Mutating a nanobody against a proteophosphoglycan

The target is a proteophosphoglycan from Novispirillum itersonii, possibly a single domain of it: MTQQTDTGVVPSGQGSGSLEGGEAAAFSRLVRTECGDLGLSIDRDGQWFYQNSPIRRIGLVRLFASVLSRDSDGQHWMTTPIEHGTVRVEDVAFVGVGLEITGNGRDRVVTVRTNLDDTVTLGPDHPLRVVERDADGHPALYVPVRKGLEARLNRPVAYDLMVLALDAEDPHPEGVDEMMIGFWSGGQYFCLGTVSDGTDGGGGQ

The starting nanobody, numbered sequentially along its chain rather than by an antibody scheme: DVQLVESGGGLVQPGGSLRLSCAASESIFSSHAMAWYRQGPGEQRELVAVIINPRFQVYADSVKGRFTISRDNAKNMVYLLMSNLRPEDTAVYYCNREDEEPWGQGTQVTVSS

In silico complex, binder last:
């Protein structure tokens, strides 16, 4: 925080001398002392809001997302040369809304498309993370996108990946339990769960 | 139905400056982000800059360091100060809000030697 606010770019128009006194300086001082909540939020479905008003223009949302990041404590920040402030995020910044699948077996490539048209290939750089959820009984699937930001795969995409895992009959990597289901993508095997033989009745719902 | 009227465009030489203005027909509520867009010849309309509050602005990479967006809520105005203009900045410039309001007529900026 401290060093980035001190390196704040003087207003970026090359003729910015007209801004060096008065309003811009006062405003910079106020923002630095209140480098907090920007009034922006992202709900569980990936909808952006500014102070309870939905942001409907996709171009604005994409521009905001281009300066968004998530730190190691899970806090979301927007960072510009001049400003640094927090964004409230209910779950994740992105929602996975599409899949493209090419190839088979160990050569398969699974690519996720987000609601903001980022694309990421599941693999070592974008590993799938499976989280068991008790609220609905369905697993939640997450993938890192960029700058610490994650996408949660929506239900249709998550369902399609579960179907892939059940149907693919991919060769298991060495040392993986044969009862596990999963699939290869980008040279990496992703395990989505296990096939129960009836002794584990909790997960099949 | 907010009407947004852009003005301040014109013909300018490369390296020059212009200040665009955007007037709203009704109060711009504090719950609205305001933005400038542009549409060059044969191009799709693209976002140039957005201002969330008086202090927080985000710029497209193509204009960072050259353009400054600002707002004056008392006058119900949004501005775009463009400096060090280049021929590729030639476009019709529009202002709008974060919601899906209709586009205004825009203001033409032409950068040519």
């Amino acid at each position: 925080m401290t060093q980035q606010t001190d390196t704040g770019v003087v207003p970026s128009g090359q003729g910015s001398g007209s801004l060096e006194g008065g309003e811009a300086a006062a405003f910079s001082r106020l923002v630095r002392t209140e480098c907090g909540d920007l009034g922006l939020s992202i709900d569980r479905d990936g909808q952006w809001f500014y102070q309870n008003s939905p942001i409907r223009r996709i171009g604005l949302v994409r521009l905001f997302a281009s300066v968004l990041s998530r730190d190691s404590d899970g806090q979301h920040w927007m960072t510009t040369p001049i400003e640094h402030g927090t964004v409230r995020v209910e779950d994740v910044a992105f929602v996975g809304v599409g899949l493209e699948i090419t190839g088979n077996g160990r050569d398969r490539v699974v690519t996720v498309r987000t609601n903001l048209d980022d694309t990421v290939t599941l693999g070592p750089d974008h590993p799938l993370r499976v989280v068991e959820r008790d609220a609905d009984g369905h697993p939640a699937l997450y993938v890192p996108v960029r700058k610490g930001l994650e996408a949660r795969l929506n239900r249709p995409v998550a369902y399609d990946l579960m179907v892939l895992a059940l149907d693919a009959e991919d060769p298991h990597p060495e040392g993986v339990d044969e009862m596990m289901i999963g699939f290869w993508s980008g040279g990496q095997y992703f395990c989505l769960g296990t096939v129960s033989d009836g002794t584990d009745g909790g997960g099949g719902q | 139905d907010v009407q947004l009227v852009e003005s301040g465009g014109g013909l300018v030489q490369p390296g020059g400056s212009l200040r665009l203005s955007c007037a709203a027909s009704e109060s711009i509520f504090s719950s609205h982000a305001m933005a400038w867009y542009r549409q060059g010849p044969g191009e799709q309309r693209e976002l140039v800059a957005v201002i969330i509050n008086p202090r927080f602005q985000v710029y497209a990479d193509s204009v960072k360091g050259r353009f400054t967006i600002s707002r004056d809520n008392a006058k119900n105005m949004v501005y775009l100060l463009m400096s060090n203009l280049r021929p590729e900045d030639t476009a019709v410039y529009y202002c709008n809000r974060e919601d899906e309001e209709p586009w205004g007529q825009g203001t033409q900026v032409t950068v040519s030697s």

All structures and effects on binding described here are computed predictions, not laboratory measurements.

1. The mutation F56R, in the nanobody's CDR2, is predicted to impair binding severely. In the baseline, the best design so far, Phe56 rests against Leu38, Met78, Thr80 and Glu83 of the target. Arginine might seem a natural partner for that glutamate, but the candidate yields no reliable bound structure. A flexible, charged side chain is probably a poor substitute for a flat ring lying against leucine and methionine.

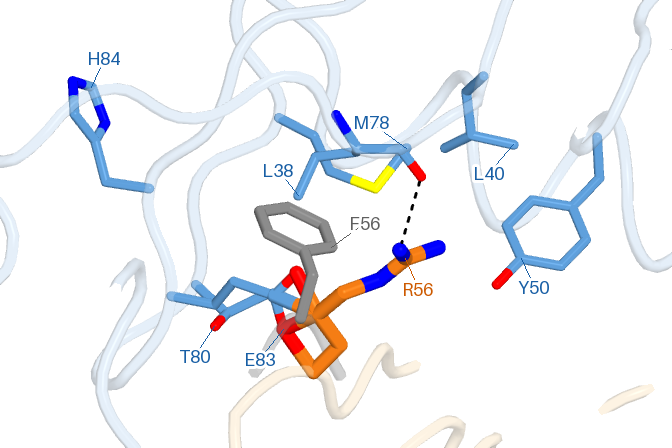
F56R beside target Leu38, Met78, Thr80 and Glu83, with the old side chain in gray, the new one in orange and target residues in blue. In every panel, a dashed line is a polar contact in that particular model; the text counts only contacts that most of the models share.

2. V58Y, also in CDR2, is expected to hurt badly. Val58 meets Leu63, Phe64 and Val67, a hydrophobic stretch of target helix. With tyrosine, the complex cannot be modelled with confidence. The likely difficulty is size, since a site that suits a compact, branched side chain may have no room for an aromatic ring. Valine stays.

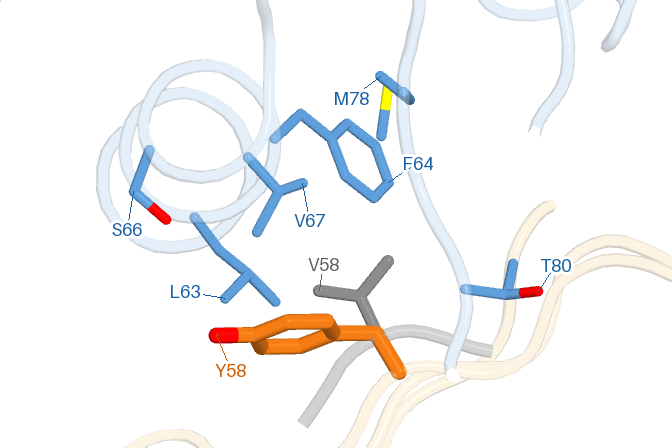
V58Y with target Leu63, Phe64 and Val67.

3. In CDR3, E100S is predicted to improve binding. Glu100 lies against the target's Arg56, whereas Ser100 makes a hydrogen bond from its backbone to the target's Arg57. Because the new bond uses the main chain, the smaller residue may work by letting the loop settle more favorably. An acidic residue near an arginine is thus not necessarily the best choice. This candidate becomes the baseline.

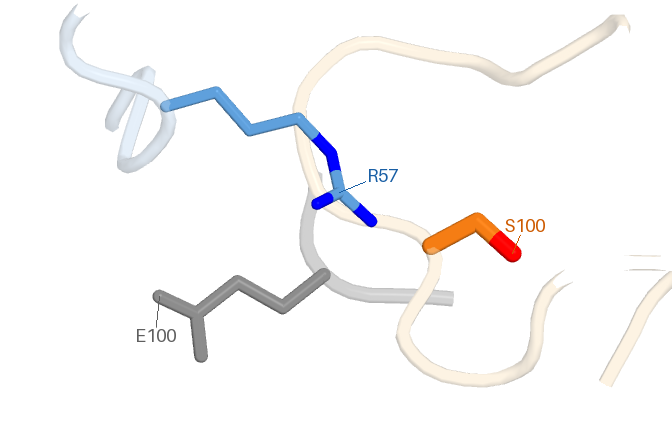
E100S and target Arg57, with the old binder superimposed on the new pose.

4. A large loss of binding is predicted for V50R. The nanobody's Val50, in CDR2, sits against Leu60, Leu63 and Phe64 on the target helix, and no dependable pose emerges once it is replaced. Arginine would bring both extra length and a charge to this nonpolar surface, which offers little to make up for the water that the charge would have to shed. The mutation is discarded.

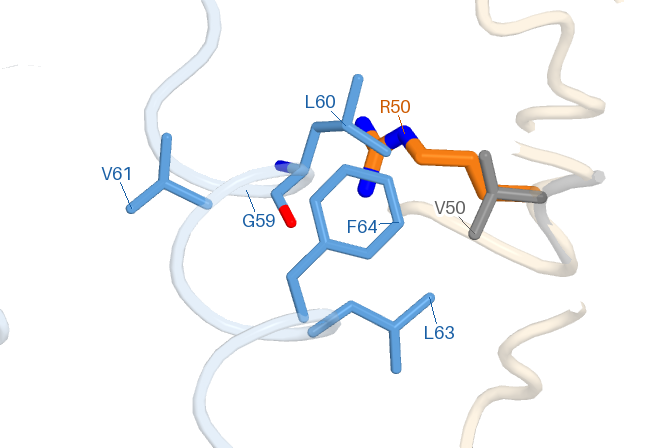
V50R near target Leu60, Leu63 and Phe64, with the variant superimposed on the earlier design's pose.

5. Together, P54G in CDR2 and E98D in CDR3 are expected to make little difference. The nanobody's Pro54 only grazes the target's Cys35, and glycine has no consistent contact there. Asp98 keeps the contact that Glu98 has with target Ile55 and forms a main-chain hydrogen bond with the backbone of target Arg56. Losing a marginal contact and shortening an acidic side chain appear tolerable as a pair, but neither mutation is carried forward.

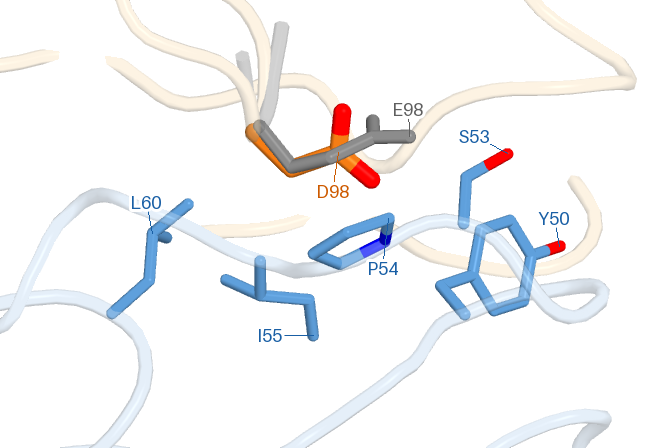
E98D with target Tyr50, Ile55 and Leu60.

6. The CDR1 mutation A33I is expected to help. Ala33 scarcely reaches the target's Tyr50, while isoleucine fits against Tyr50, Leu60 and Phe64. Elsewhere, the nanobody's Glu98 gains contact with target Leu60, and its Ile52 loses contact with target Leu40. The likely source of the gain is that the larger nonpolar side chain fills space that alanine leaves empty, joining the hydrophobic cluster beside the nanobody's Val50. Ile33 enters the baseline alongside Ser100.

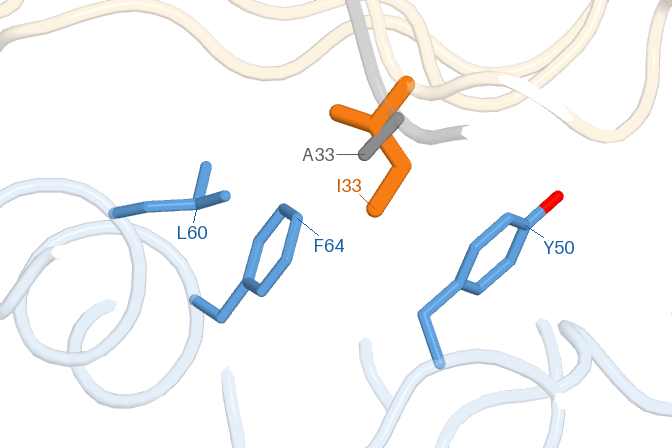
A33I with target Tyr50, Leu60 and Phe64.

7. With E98M, predicted binding is essentially unchanged. Glu98 touches target Ile55 and Leu60 and hydrogen-bonds to the backbone of target Arg56. Methionine gives up that bond, keeps the nonpolar contacts and adds target Tyr50. Meanwhile, the nanobody's Phe56 picks up target Cys35, but its Ile33 loses Leu60. These gains and losses may simply cancel, and the baseline retains glutamate.

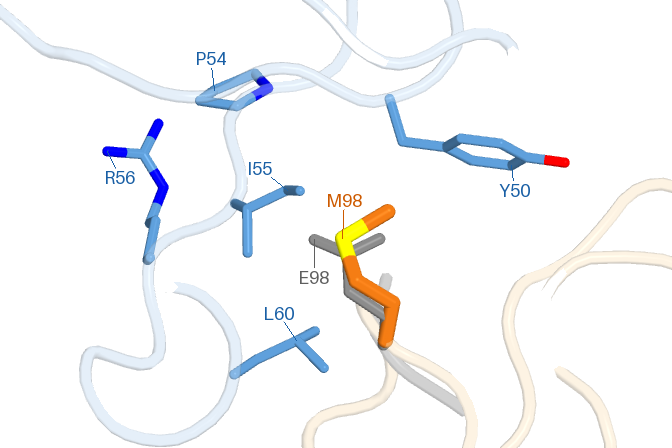
E98M among target Tyr50, Ile55, Arg56 and Leu60.

8. F56D is predicted to impair binding greatly. In the current baseline, the nanobody's Phe56 spans target Leu38, Met78, Thr80, Glu83 and His84. Aspartate packs only against Leu38 and Thr80, and it places a negative charge close to that of Glu83. A new backbone hydrogen bond from the nanobody's Glu98 to target Arg57 does not compensate. Repulsion may contribute, but positively charged arginine also fares badly here, so loss of the hydrophobic ring is the more general explanation.

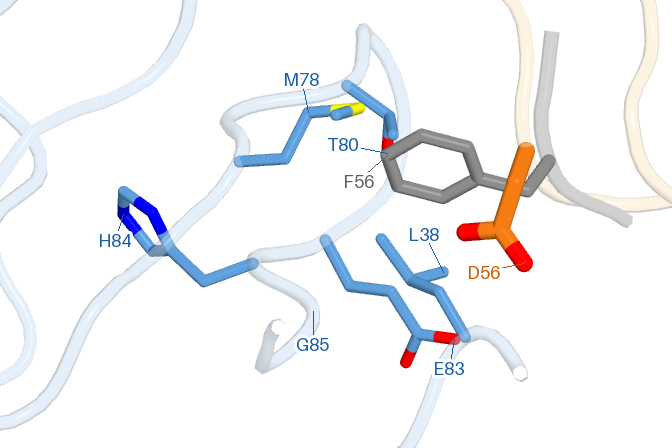
F56D with target Leu38, Met78, Thr80, Glu83 and His84.

9. The CDR2 pair I52M and Y59M is expected neither to help nor to hurt. Ile52 contacts the target's Tyr50 and Phe64, and the longer methionine extends to Leu38 and Leu40 as well. Position 59 just brushes target Leu63 with either side chain. Hydrogen bonds involving main-chain atoms appear from the nanobody's Ser30, Gln57 and Glu98 to the target's Tyr50, Glu83 and Arg57, respectively, while its Phe56 loses His84. A longer tally of contacts need not mean a better predicted interface, and the baseline stands.

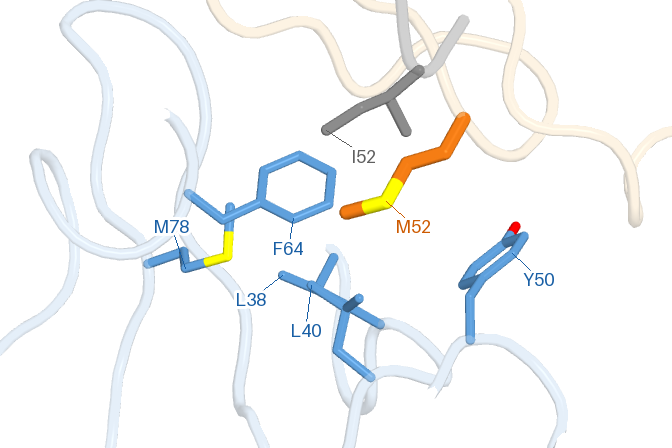
I52M with target Leu38, Leu40, Tyr50 and Phe64.

10. V58N is expected to hurt considerably. Asparagine still touches target Leu63 and hydrogen-bonds to its backbone, but valine's contacts with Phe64 and Val67 disappear. The nanobody also shifts on the target, its Ser30 gaining a backbone hydrogen bond to Tyr50 and its Phe56 losing His84. The new bonds seem a poor exchange for hydrophobic packing. Taken with V58Y, this suggests that position 58 needs a side chain that is both compact and nonpolar, so valine is retained.

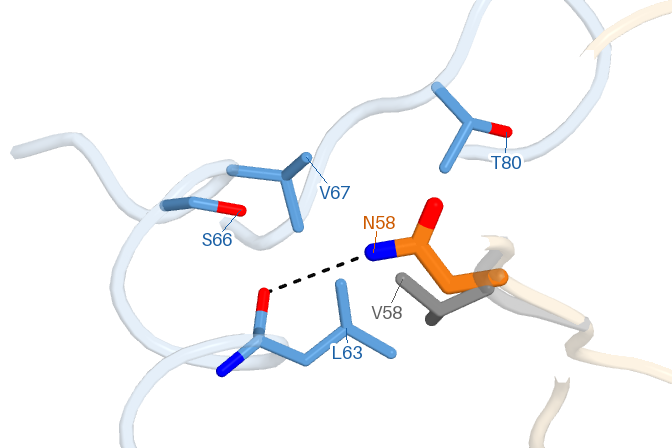
V58N near target Leu63 and Val67, with the old binder superimposed on the new pose.

11. No appreciable change in binding is predicted for H32Y in CDR1. Histidine and tyrosine both make only glancing contact with the target's Tyr50. Although it is next in sequence to Ile33, this position appears to lie at the margin of the interface, where exchanging rings achieves little. His32 remains.

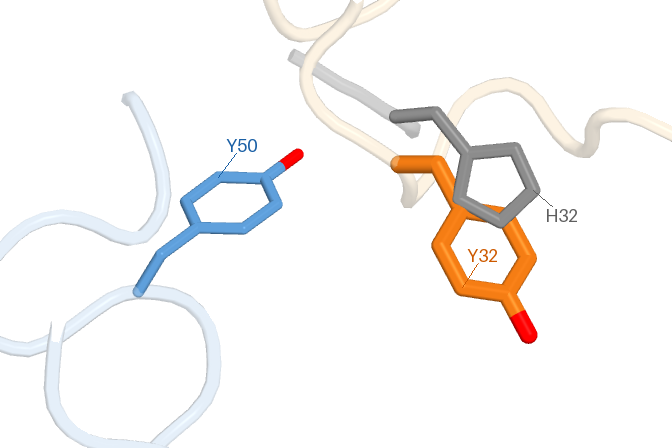
H32Y beside target Tyr50.

12. F56Y is predicted to impair binding, though less drastically than the charged replacements at this position. Tyrosine keeps target Leu38 and Glu83 and gains Cys35, but loses phenylalanine's contacts with Met78, Thr80 and His84. The added hydroxyl may force the ring to sit differently. Even a conservative mutation can therefore be costly, and phenylalanine stays in the baseline.

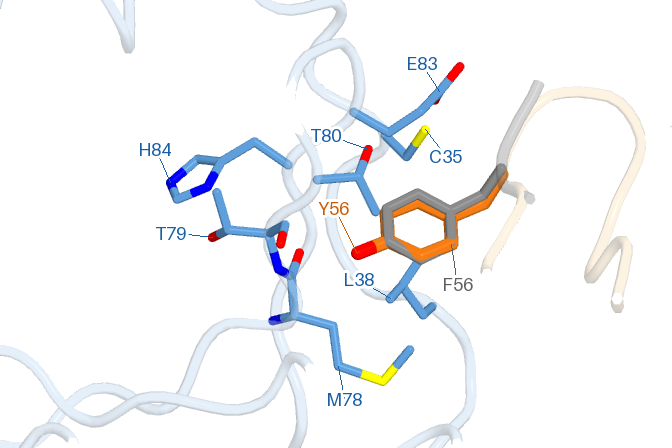
F56Y with target Cys35, Leu38, Met78, Thr80, Glu83 and His84.

13. R55Y, in CDR2, leaves expected binding about where it is. The nanobody's Arg55 is only in slight contact with target Glu83, and the same is true of tyrosine. Since the positive charge can be removed without evident cost, attraction between these residues probably contributes little. The mutation is not adopted.

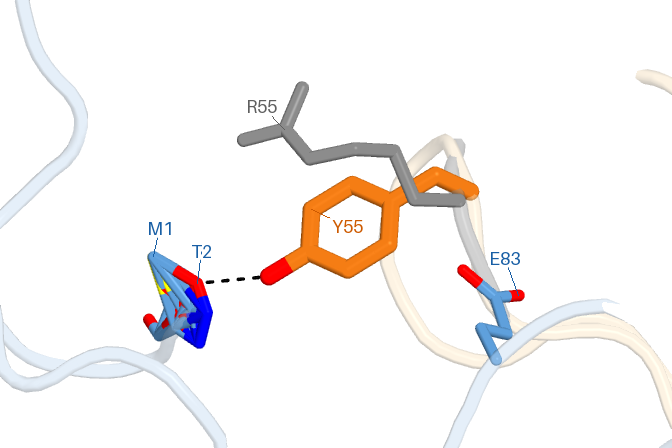
R55Y with target Met1, Thr2 and Glu83, the old binder superimposed on the new pose.

14. Combining S31G in CDR1 with Q57A in CDR2 is predicted to improve binding. Gly31, like the serine it replaces, only skims target Tyr50. Gln57 lightly touches target Thr80, whereas Ala57 forms a backbone hydrogen bond to target Glu83, and the nanobody's Ile52 regains Leu40. Smaller side chains may let the loops seat better. However, similar contacts arise in candidate 9 without benefit, so they do not fully explain the gain, and neither mutation can be credited alone. Both join the baseline.

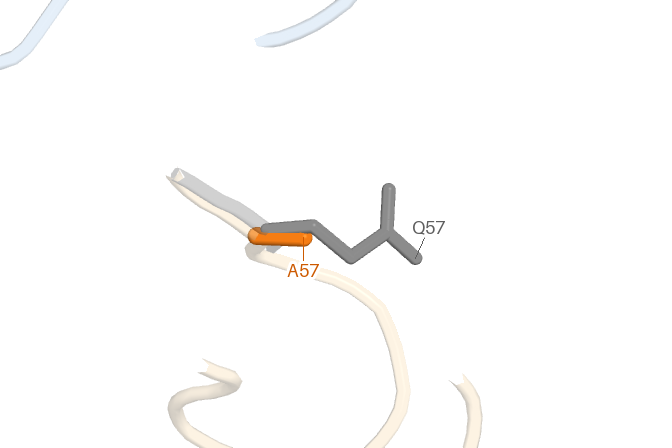
Q57A in close-up, with no target residue near enough to be drawn.

15. I52L is expected to have no real effect. Leucine preserves isoleucine's contacts with target Leu40, Tyr50 and Phe64 and adds Leu38. As with the methionine in candidate 9, reaching Leu38 brings no evident advantage. This site seems to accept several aliphatic shapes, and Ile52 is kept.

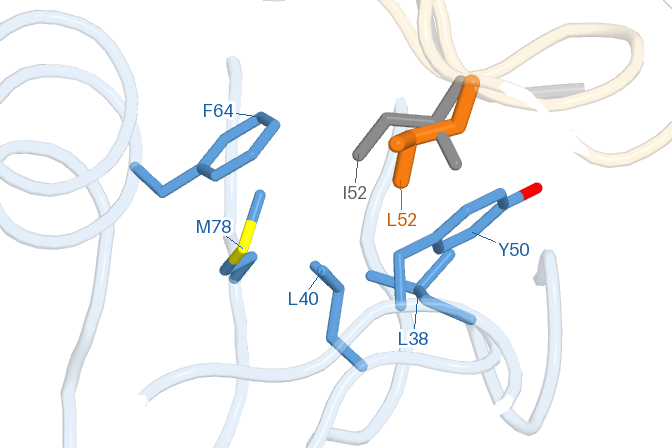
I52L with target Leu38, Leu40, Tyr50 and Phe64.

The best design overall is candidate 14, which carries S31G, A33I, Q57A and E100S. Its interface is modelled with confidence, and it is predicted to bind far better than the starting nanobody.

Its sequence is: DVQLVESGGGLVQPGGSLRLSCAASESIFSGHIMAWYRQGPGEQRELVAVIINPRFAVYADSVKGRFTISRDNAKNMVYLLMSNLRPEDTAVYYCNREDSEPWGQGTQVTVSS

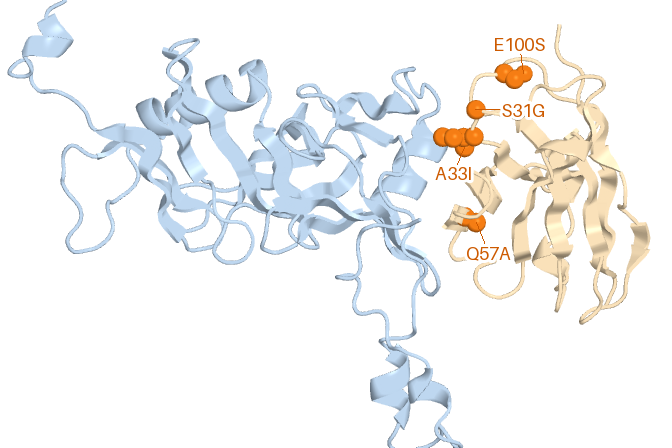
The whole final complex, with the target in pale blue, the nanobody in pale orange and side chains that differ from the start as orange spheres.

Against this target, the predictions favor close-fitting nonpolar side chains over the helix bearing Leu60, Leu63, Phe64 and Val67, and over the adjoining Leu40 and Tyr50. The nanobody supplies these through Ile33, framework Leu47, Val50, Ile52 and Val58. Position 33 does better with isoleucine than alanine, positions 50 and 58 suit valine, and position 52 allows some variety. Position 56 prefers phenylalanine, which in the final model covers target Cys35, Leu38, Met78, Thr80, Glu83 and His84.

Around this core, the predictions favor small residues: serine at nanobody position 100, and glycine at 31 together with alanine at 57. The backbone of Ala57 bonds to target Glu83 and that of Ser100 to target Arg57, which also hydrogen-bonds with the nanobody's Asn96 and lies against its Trp103. The mutations tried at nanobody positions 32, 54, 55, 59 and 98, some only in pairs, offer no predicted gain. The changes to avoid are arginine at 50, a bulky or polar residue at 58, and either charge, or even an added hydroxyl, at 56.